# Mutating an antibody Fv against a DUF982 domain-containing protein

The target is a DUF982 domain-containing protein from the Rhizobium/Agrobacterium group.

Target sequence: MPDIIWDIPLTITSDEGPYTINGPKEALHYLENNWPVDCGPLCEAAKVACTAALQPGEEIEESRGAFVRAAIEAENPVLAP

Starting heavy chain (HC) and light chain (LC) variable domains, each numbered sequentially: VH: QVQLLESGAELARPGASVKLSCKASGYTFTSHYMQWVRQRPGQGLEWIGAISPRSGNTRYSQKFKGKATLTADTSSSTASMQLSSLASEDSAVYYCARQASAMDYWGQGTSVTVSS VL: DIQMTQSPSSLSASLGGKVTITCKANQDIVRVVAWYQHKPGKGPRLLIYYAKNLHSGISSRFSGSGSGRDYSFSISNLEPEDAATYYCLQTQSYPLTFGGGTKLEIK

In silico complex, binder last:
Amino acid sequence: MPDIIWDIPLTITSDEGPYTINGPKEALHYLENNWPVDCGPLCEAAKVACTAALQPGEEIEESRGAFVRAAIEAENPVLAP
Amino acid sequence: QVQLLESGAELARPGASVKLSCKASGYTFTSHYMQWVRQRPGQGLEWIGAISPRSGNTRYSQKFKGKATLTADTSSSTASMQLSSLASEDSAVYYCARQASAMDYWGQGTSVTVSS
Amino acid sequence: DIQMTQSPSSLSASLGGKVTITCKANQDIVRVVAWYQHKPGKGPRLLIYYAKNLHSGISSRFSGSGSGRDYSFSISNLEPEDAATYYCLQTQSYPLTFGGGTKLEIK
């Protein structure tokens, strides 16, 4: 199966330097395992959107926007290329 | 098994303050934001604000800044909302709700009546 | 701020029928919309999240759909206990905002 990725990846700041997230699977992993604060409503919405994007025929790019808004909620802005 | 038990009805005079409580059980209290919502008589639901029990960080609807103050006590698994400078328009039913994918568990509501 | 315009504000329907309620956002949202049932004296109940996902334990008579600005919620095979007020909620951005509500009566 081809990897499900966003058209344009995101870079998020981490303690170990810039961290590139290429798509909803990596984003979901980060939301679940590396999130710097407890998960607020926008973080929860991002988890749902990323999970949905991994299903066949679902909108992939919606999850990218949801992740950005979750990052803003957490005060951890992302960098887009 | 998730339960949110809200404090009992409040009757207050104009200008007073009340503190409403929401005791959580059946889940890890610090793993979810707690939301607060109200409904005035004959009106729809209004979002008041949210609190992270772990960090204490809060967000408020602009309408409720200065009116509502959200706190959380992790030792008692209790979220609280203080309403200050009460006026008749603050008479409403106030709900707490746990944030998961959405607001999946709600308290039963606390009625606040501000007598004129 | 995102505003959700819910319609109709009230409706009446027969047992066994179907109703559809809509919420229109004033800007595009990415399906971060939930639907709640509210009966007097009780806390609201979550029915649908992320526009179309049925919450655990909720009857499949409830359904949701939509994208962009336009979101719909339907109840099929209406039962007496469906009499309630229904609300949409967007959680895409702060402040979180509810629709104005739809009061459903069963005749």

All structures and binding outcomes here are computational predictions, and none has been measured.

## LC V30Y

LC V30, in CDR-L1, rests against E62 on a target helix. Were the binder to take on V30Y, the predicted result would be a large improvement in binding.

The tyrosine keeps the contact with target E62, while LC V32 loses touch with target A45. The ring may cover more of the glutamate side chain than valine can, although the contacts alone do not explain so large a gain. This candidate becomes the parent sequence.

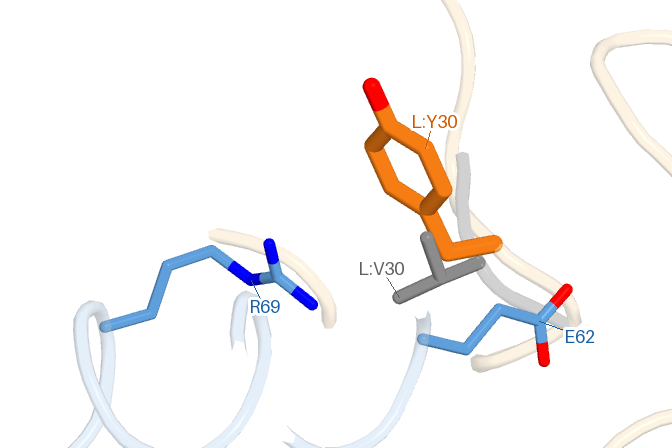
LC V30Y near target E62 and R69, with the old side chain in gray, the new one in orange and target residues in blue. Dashes in these pictures mark polar contacts in a single prediction; the discussion ignores those that don't recur across predictions.

## LC L96V

LC L96, in CDR-L3, only grazes target L42 in the parent sequence. The computed effect of L96V is strongly unfavorable for binding.

Valine finds no lasting contact with the target. LC V32 regains target A45, but HC S55 loses its hydrogen bonds to target D38, and LC R31 no longer lies against target E62. Shortening this side chain probably leaves a gap that unsettles the wider interface. Leucine stays.

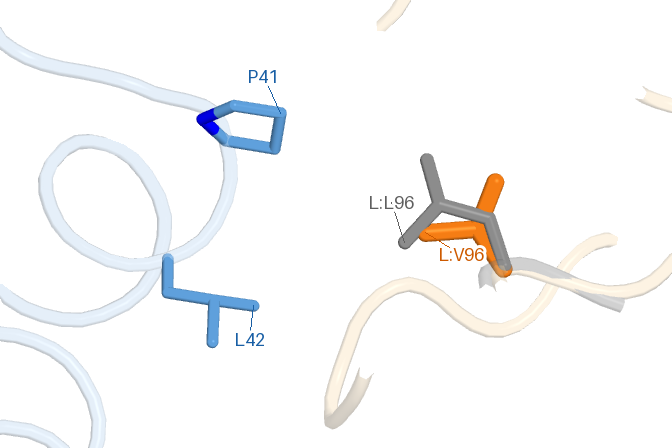
LC L96V beside target P41 and L42.

## LC Y94H

LC Y94, also in CDR-L3, lies against target L42 and E73 and hydrogen bonds to the latter. Under Y94H, predicted affinity for the target goes down sharply.

The candidate cannot be placed reliably on the target, so its contacts are unknown. Histidine is shorter and more polar than tyrosine, and plausibly offers less to a leucine. The parent sequence keeps Y94.

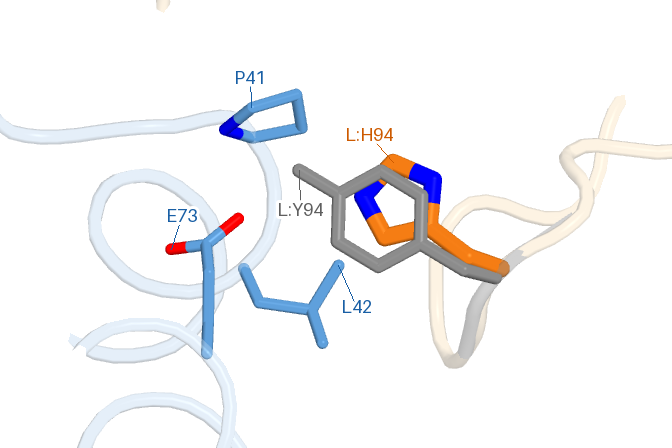
LC Y94H overlaid on the parent's pose, with target P41, L42 and E73.

## HC Y33A, HC S55I and LC K52R

HC Y33, in CDR-H1, covers target D38, C39, G40 and P41, where a loop runs into a helix. HC S55 hydrogen bonds to target D38, and LC K52 forms a salt bridge with target E58. Engineered into the parent sequence, these mutations greatly loosen modelled binding.

No dependable binding mode emerges. Alanine removes a broad aromatic surface and isoleucine removes a hydroxyl, whereas arginine conserves the charge. The HC changes are therefore the likelier causes, though neither is tested alone. All three are dropped.

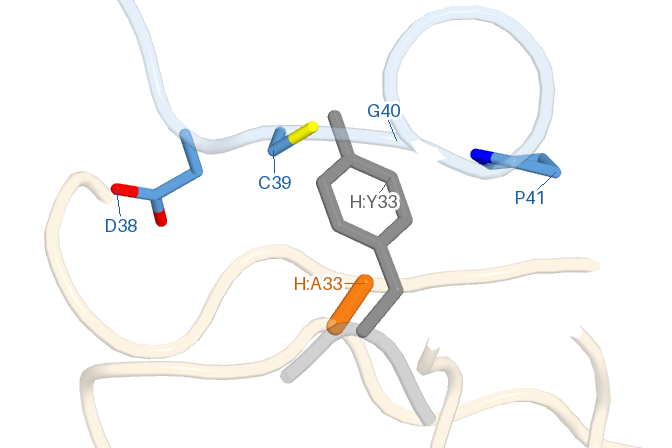
HC Y33A with target D38, C39, G40 and P41.

## HC R54F, LC Y50F and LC K52R

HC R54, in CDR-H2, forms a salt bridge with target D38. In CDR-L2, LC Y50 sits on target V48, A49 and A52 and hydrogen bonds to target E62, while LC K52 pairs with target E58. Once this variant is considered, binding is expected to decrease relative to the parent sequence.

Both phenylalanines keep the packing but give up the polar interaction, and LC R52 preserves the salt bridge. HC S52 and S55 also lose some contact with target D38. The pattern suggests that these acidic residues prefer charged or hydrogen-bonding partners to a bare ring, but the cost cannot be divided among the mutations. None is kept.

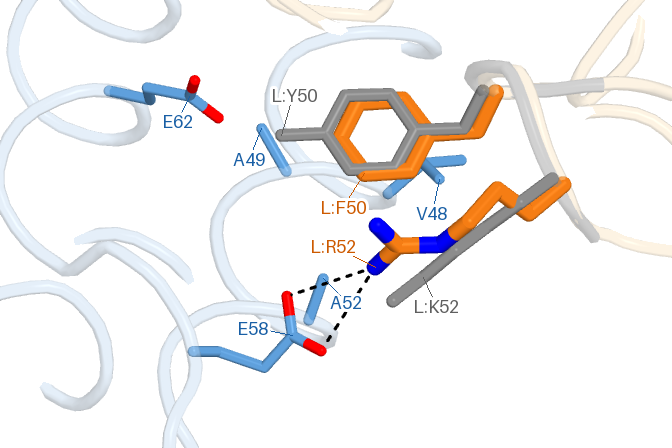
LC Y50F and K52R with target V48, A49, A52, E58 and E62.

## HC Q99L, LC N53Y and LC L96F

HC Q99, in CDR-H3, touches target P41. LC N53 merely brushes target V48, as LC L96 does target L42. If the binder takes on all three mutations, the predicted result is an improvement in binding.

HC L99 and LC F96 both meet target P41, giving the proline ring nonpolar neighbors. LC Y53 reaches across target V48 and A52 and hydrogen bonds to E58 in a target loop, using both its ring and its hydroxyl. Elsewhere, HC H32 gains a hydrogen bond to target E44 and LC Y30 reaches target R69, while HC Y33 leaves target P41 and HC R59 releases the backbone of target E73.

Better coverage of the helix's hydrophobic face is a reasonable explanation, but the credit belongs to the set. All three mutations enter the parent sequence.

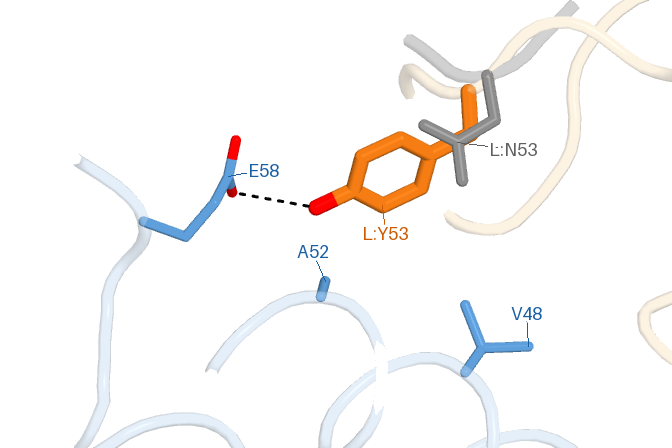
LC N53Y with target V48, A52 and E58.

## HC L99M

The newly installed HC L99 sits against target P41. Replacing it with methionine is predicted to be unfavorable for binding.

Methionine still touches the proline, but its surroundings rearrange: HC Y33 trades target D38 for P41, and LC Y50 trades its packing against target E62 for A52. Compact, branched leucine may fit this space better than a longer, flexible chain. Leucine is retained.

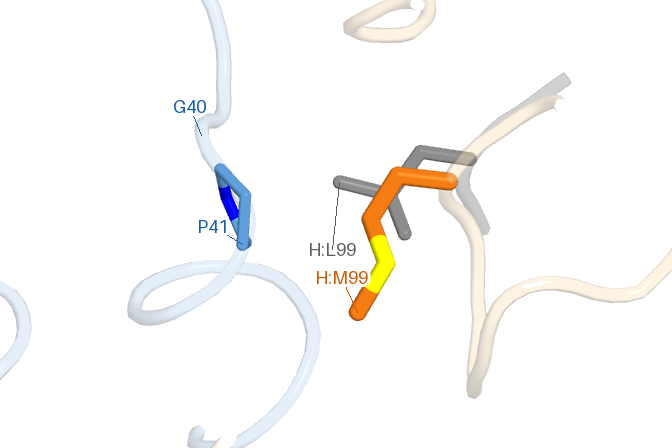
HC L99M next to target G40 and P41.

## HC S31L, HC Y33R and HC S52L

HC S31 has only marginal contact with target E44. HC Y33 lies along target D38, C39 and G40, and HC S52 hydrogen bonds to that same D38. Under these mutations, computed affinity drops steeply.

The model gives no trustworthy arrangement for the complex. Arginine might seem a good match for an aspartate, but it sacrifices the ring covering the loop, and leucine at HC 52 adds bulk while removing a hydrogen bond donor. Either could contribute, as could HC S31L. The parent sequence is unchanged.

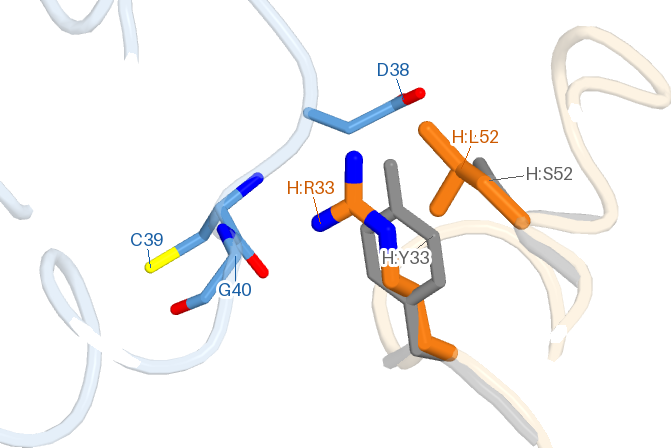
HC Y33R and S52L superimposed on the parent's pose, with target D38, C39 and G40.

## LC T91V

LC T91, in CDR-L3, sits at the fringe of target P41 and L42. Introduced into the parent sequence, T91V roughly preserves predicted binding.

Valine only skims target P41. HC L99 picks up target E44 and LC R31 pairs with target E59, while HC S52 loses its packing against target D38. Threonine and valine are similar in shape, and the swap probably matters little at such a peripheral position. It is not adopted.

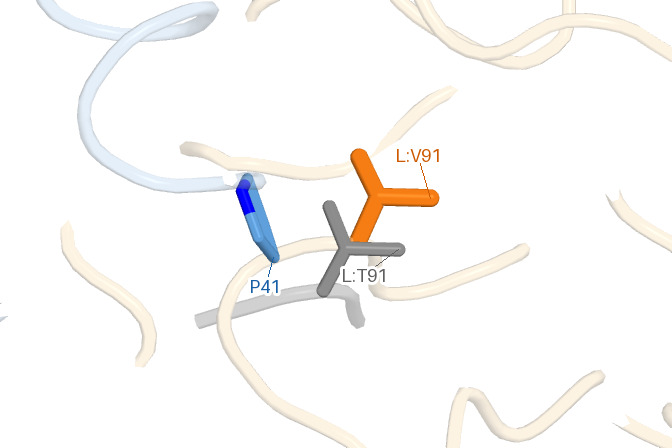
LC T91V near target P41.

## HC S101P, LC Y49Q and LC F96Y

HC S101, in CDR-H3, lightly touches target E44 and V48. The framework residue LC Y49 leans on target V48, and LC F96 on target P41. With all three mutated, binding is expected to fall far below that of the parent sequence.

The candidate's position on the target is too uncertain to read contacts from. Proline constrains the loop and removes a backbone NH, glutamine takes a ring away from a valine, and tyrosine adds a hydroxyl at a nonpolar contact. Any of these could be responsible, and all are discarded.

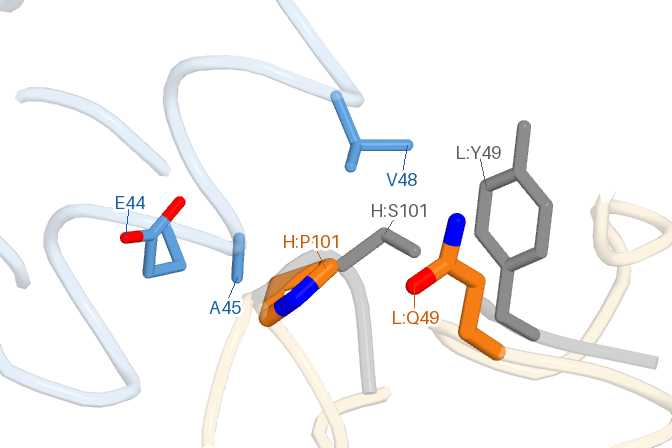
HC S101P and LC Y49Q with target E44, A45 and V48.

## LC Y50M and LC Q92E

LC Y50 now spans target A45, V48, A49 and E62, still hydrogen bonding to the glutamate. LC Q92, in CDR-L3, contacts target L42. Were the binder to adopt both mutations, the predicted result would be a large loss of binding.

The Fv shifts on the target. Methionine keeps only target A45 and V48, and LC R31 also comes away from target E62. LC E92 still touches target L42, but adds negative charge against an already acidic target. Both changes may contribute, and neither is carried forward.

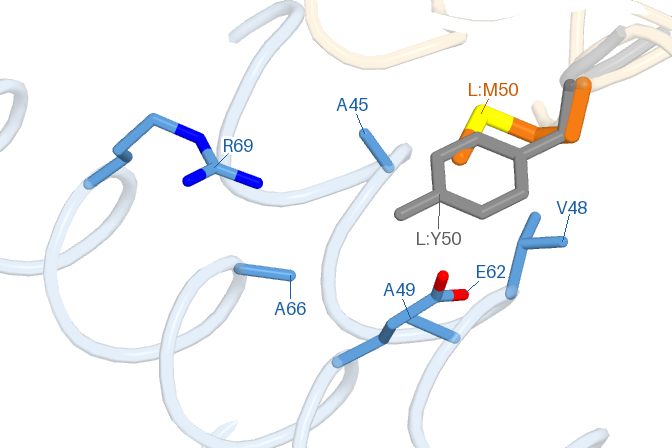
LC Y50M with target A45, V48, A49, E62, A66 and R69.

## LC Y50H

This candidate changes only LC Y50, the link between the target's hydrophobic helix face and its E62. The modelled effect of histidine here is highly unfavorable for binding.

The Fv adopts a different pose, with LC H50 against target I72. Phenylalanine, methionine and histidine have now each appeared here in candidates with weaker predicted binding, although only histidine is tested alone. Tyrosine seems to suit the site because it combines a large ring with a hydroxyl that reaches the glutamate. It stays.

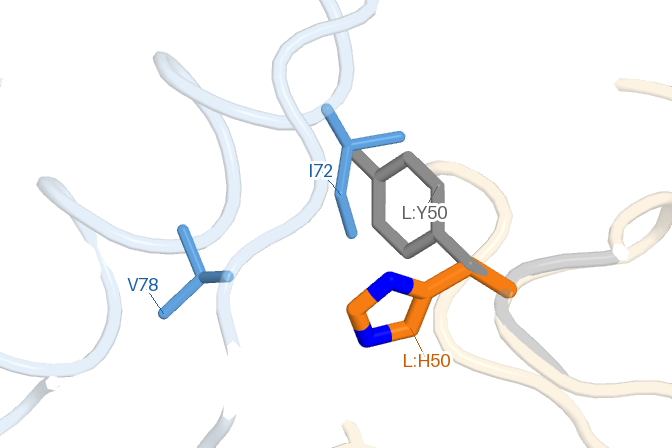
LC Y50H with target I72 and V78, with the parent laid onto the candidate's pose.

## HC S101G and LC S93K

HC S101 makes slight contact with target E44 and V48, and LC S93 has no persistent target partner. Under this pair of mutations, predicted affinity holds about steady.

HC G101 forms a backbone hydrogen bond to target E44, while the lysine finds nothing to engage. HC L99 also reaches target E44 and LC R31 pairs with target E59, but LC Y53 loses target V48. The gains and losses may cancel, so a new hydrogen bond need not mean a better design. The parent sequence stands.

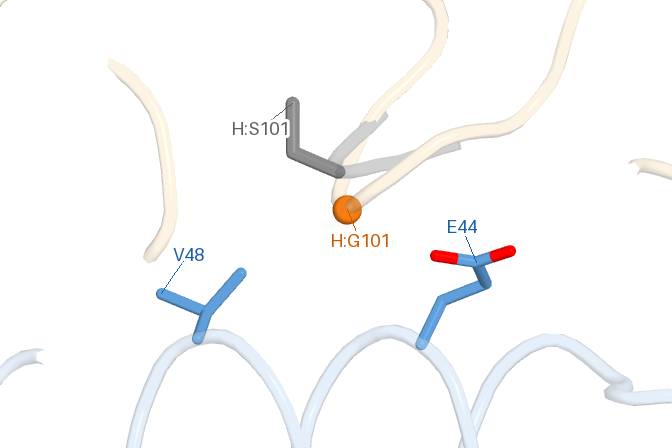
HC S101G beside target E44 and V48.

## HC L99F

HC L99 contacts target P41 in the parent sequence. Built into that background, L99F loosens computed binding.

Phenylalanine touches both target P41 and E44, and HC R59 regains its hydrogen bond to target E73. However, HC Y33 and S52 lose their packing against target D38, and HC R54 loses its salt bridge to it. As with methionine, a longer side chain seems to disturb the hold on the neighboring target loop. Leucine remains.

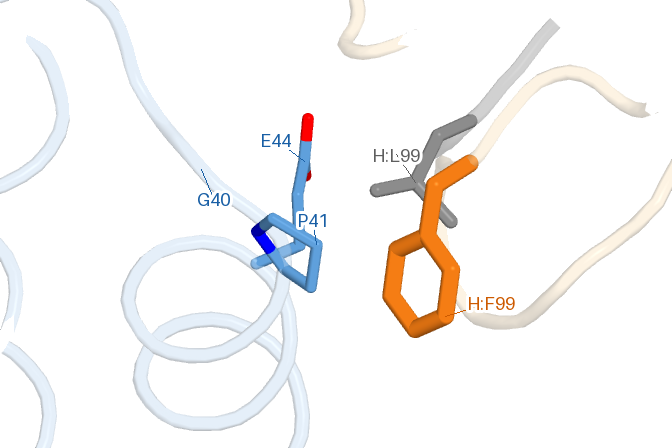
HC L99F with target G40, P41 and E44.

## HC S101G and LC Q92F

HC S101 lies at the edge of target E44 and V48, while LC Q92 touches target L42. Once this variant is considered, binding is expected to increase over the parent sequence.

HC G101 again hydrogen bonds to target E44 through its backbone, and the HC L99 contact with target E44 and the LC R31 salt bridge to target E59 reappear. LC F92 spans target L42 and R69. A phenyl ring suits both a leucine and an arginine's long side chain.

Because HC S101G gave no predicted gain alongside LC S93K, LC Q92F is the likelier contributor, though it is never tested alone. Both mutations join the parent sequence.

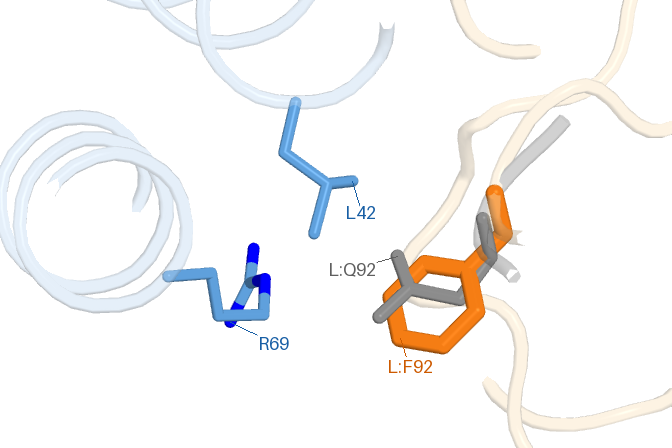
LC Q92F with target L42 and R69.

## HC N57G

HC N57, in CDR-H2, hydrogen bonds to target D38. If the binder takes on N57G, the predicted result is essentially no change in binding.

Glycine makes no sustained target contact. The lost bond is probably dispensable because HC S52, R54 and S55 also engage target D38. With nothing gained, asparagine is kept.

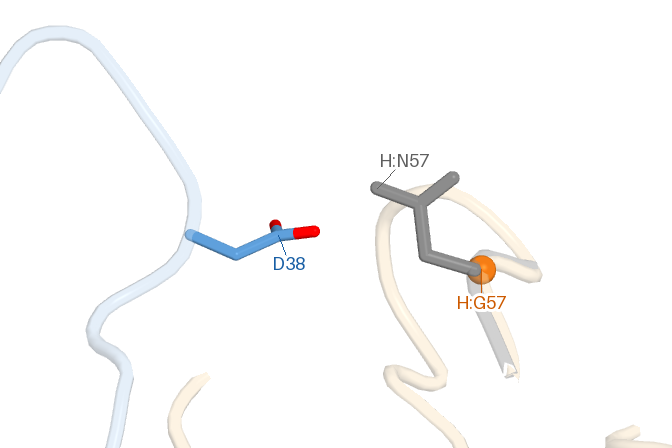
HC N57G near target D38.

## The resulting design

The best design carries HC Q99L and S101G together with LC V30Y, N53Y, Q92F and L96F. It is predicted to bind far better than the starting Fv, and its interface is modelled with confidence.

Final sequence: VH: QVQLLESGAELARPGASVKLSCKASGYTFTSHYMQWVRQRPGQGLEWIGAISPRSGNTRYSQKFKGKATLTADTSSSTASMQLSSLASEDSAVYYCARLAGAMDYWGQGTSVTVSS VL: DIQMTQSPSSLSASLGGKVTITCKANQDIYRVVAWYQHKPGKGPRLLIYYAKYLHSGISSRFSGSGSGRDYSFSISNLEPEDAATYYCLQTFSYPFTFGGGTKLEIK

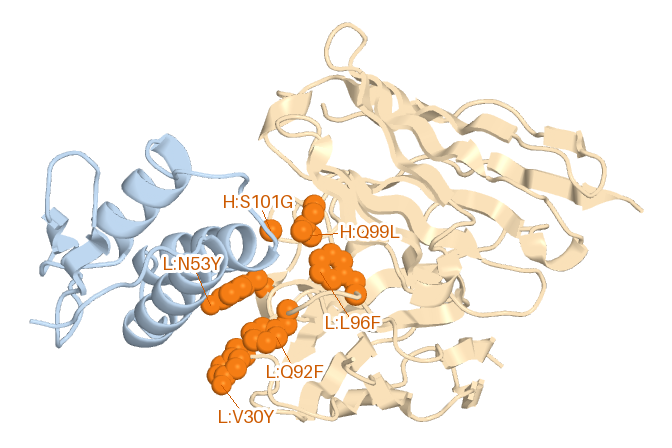
The whole final complex, with the target in pale blue, the binder in pale orange and side chains that differ from the start as orange spheres.

## What the predictions favor against this target

The predictions favor aromatic and other nonpolar side chains over the target's helical patch of P41, L42, A45, V48, A49 and A52. LC Y94, LC F96 and HC L99 surround target P41, with leucine preferred to methionine or phenylalanine at HC 99. LC Y49, Y50 and Y53 cover target V48 and its neighbors. LC F92 links target L42 to R69, which also meets LC Y30, the clearest single predicted gain.

The acidic rim appears to want polar partners. The hydroxyls of LC Y50 and Y53 reach target E62 and E58, LC R31 pairs with target E59, and HC H32 and the backbone of HC G101 engage target E44. At the target's D38 loop, the favored designs keep the ring of HC Y33, the charge of HC R54 and the small donors HC S52 and S55, while HC N57 appears optional.

The predictions argue against histidine at LC 50 or 94, valine at LC 96, and combinations that strip rings or polar partners from these sites. They show little benefit from the changes tried at the peripheral positions LC 91 and 93. They favor added nonpolar coverage where it leaves the surrounding polar network largely intact.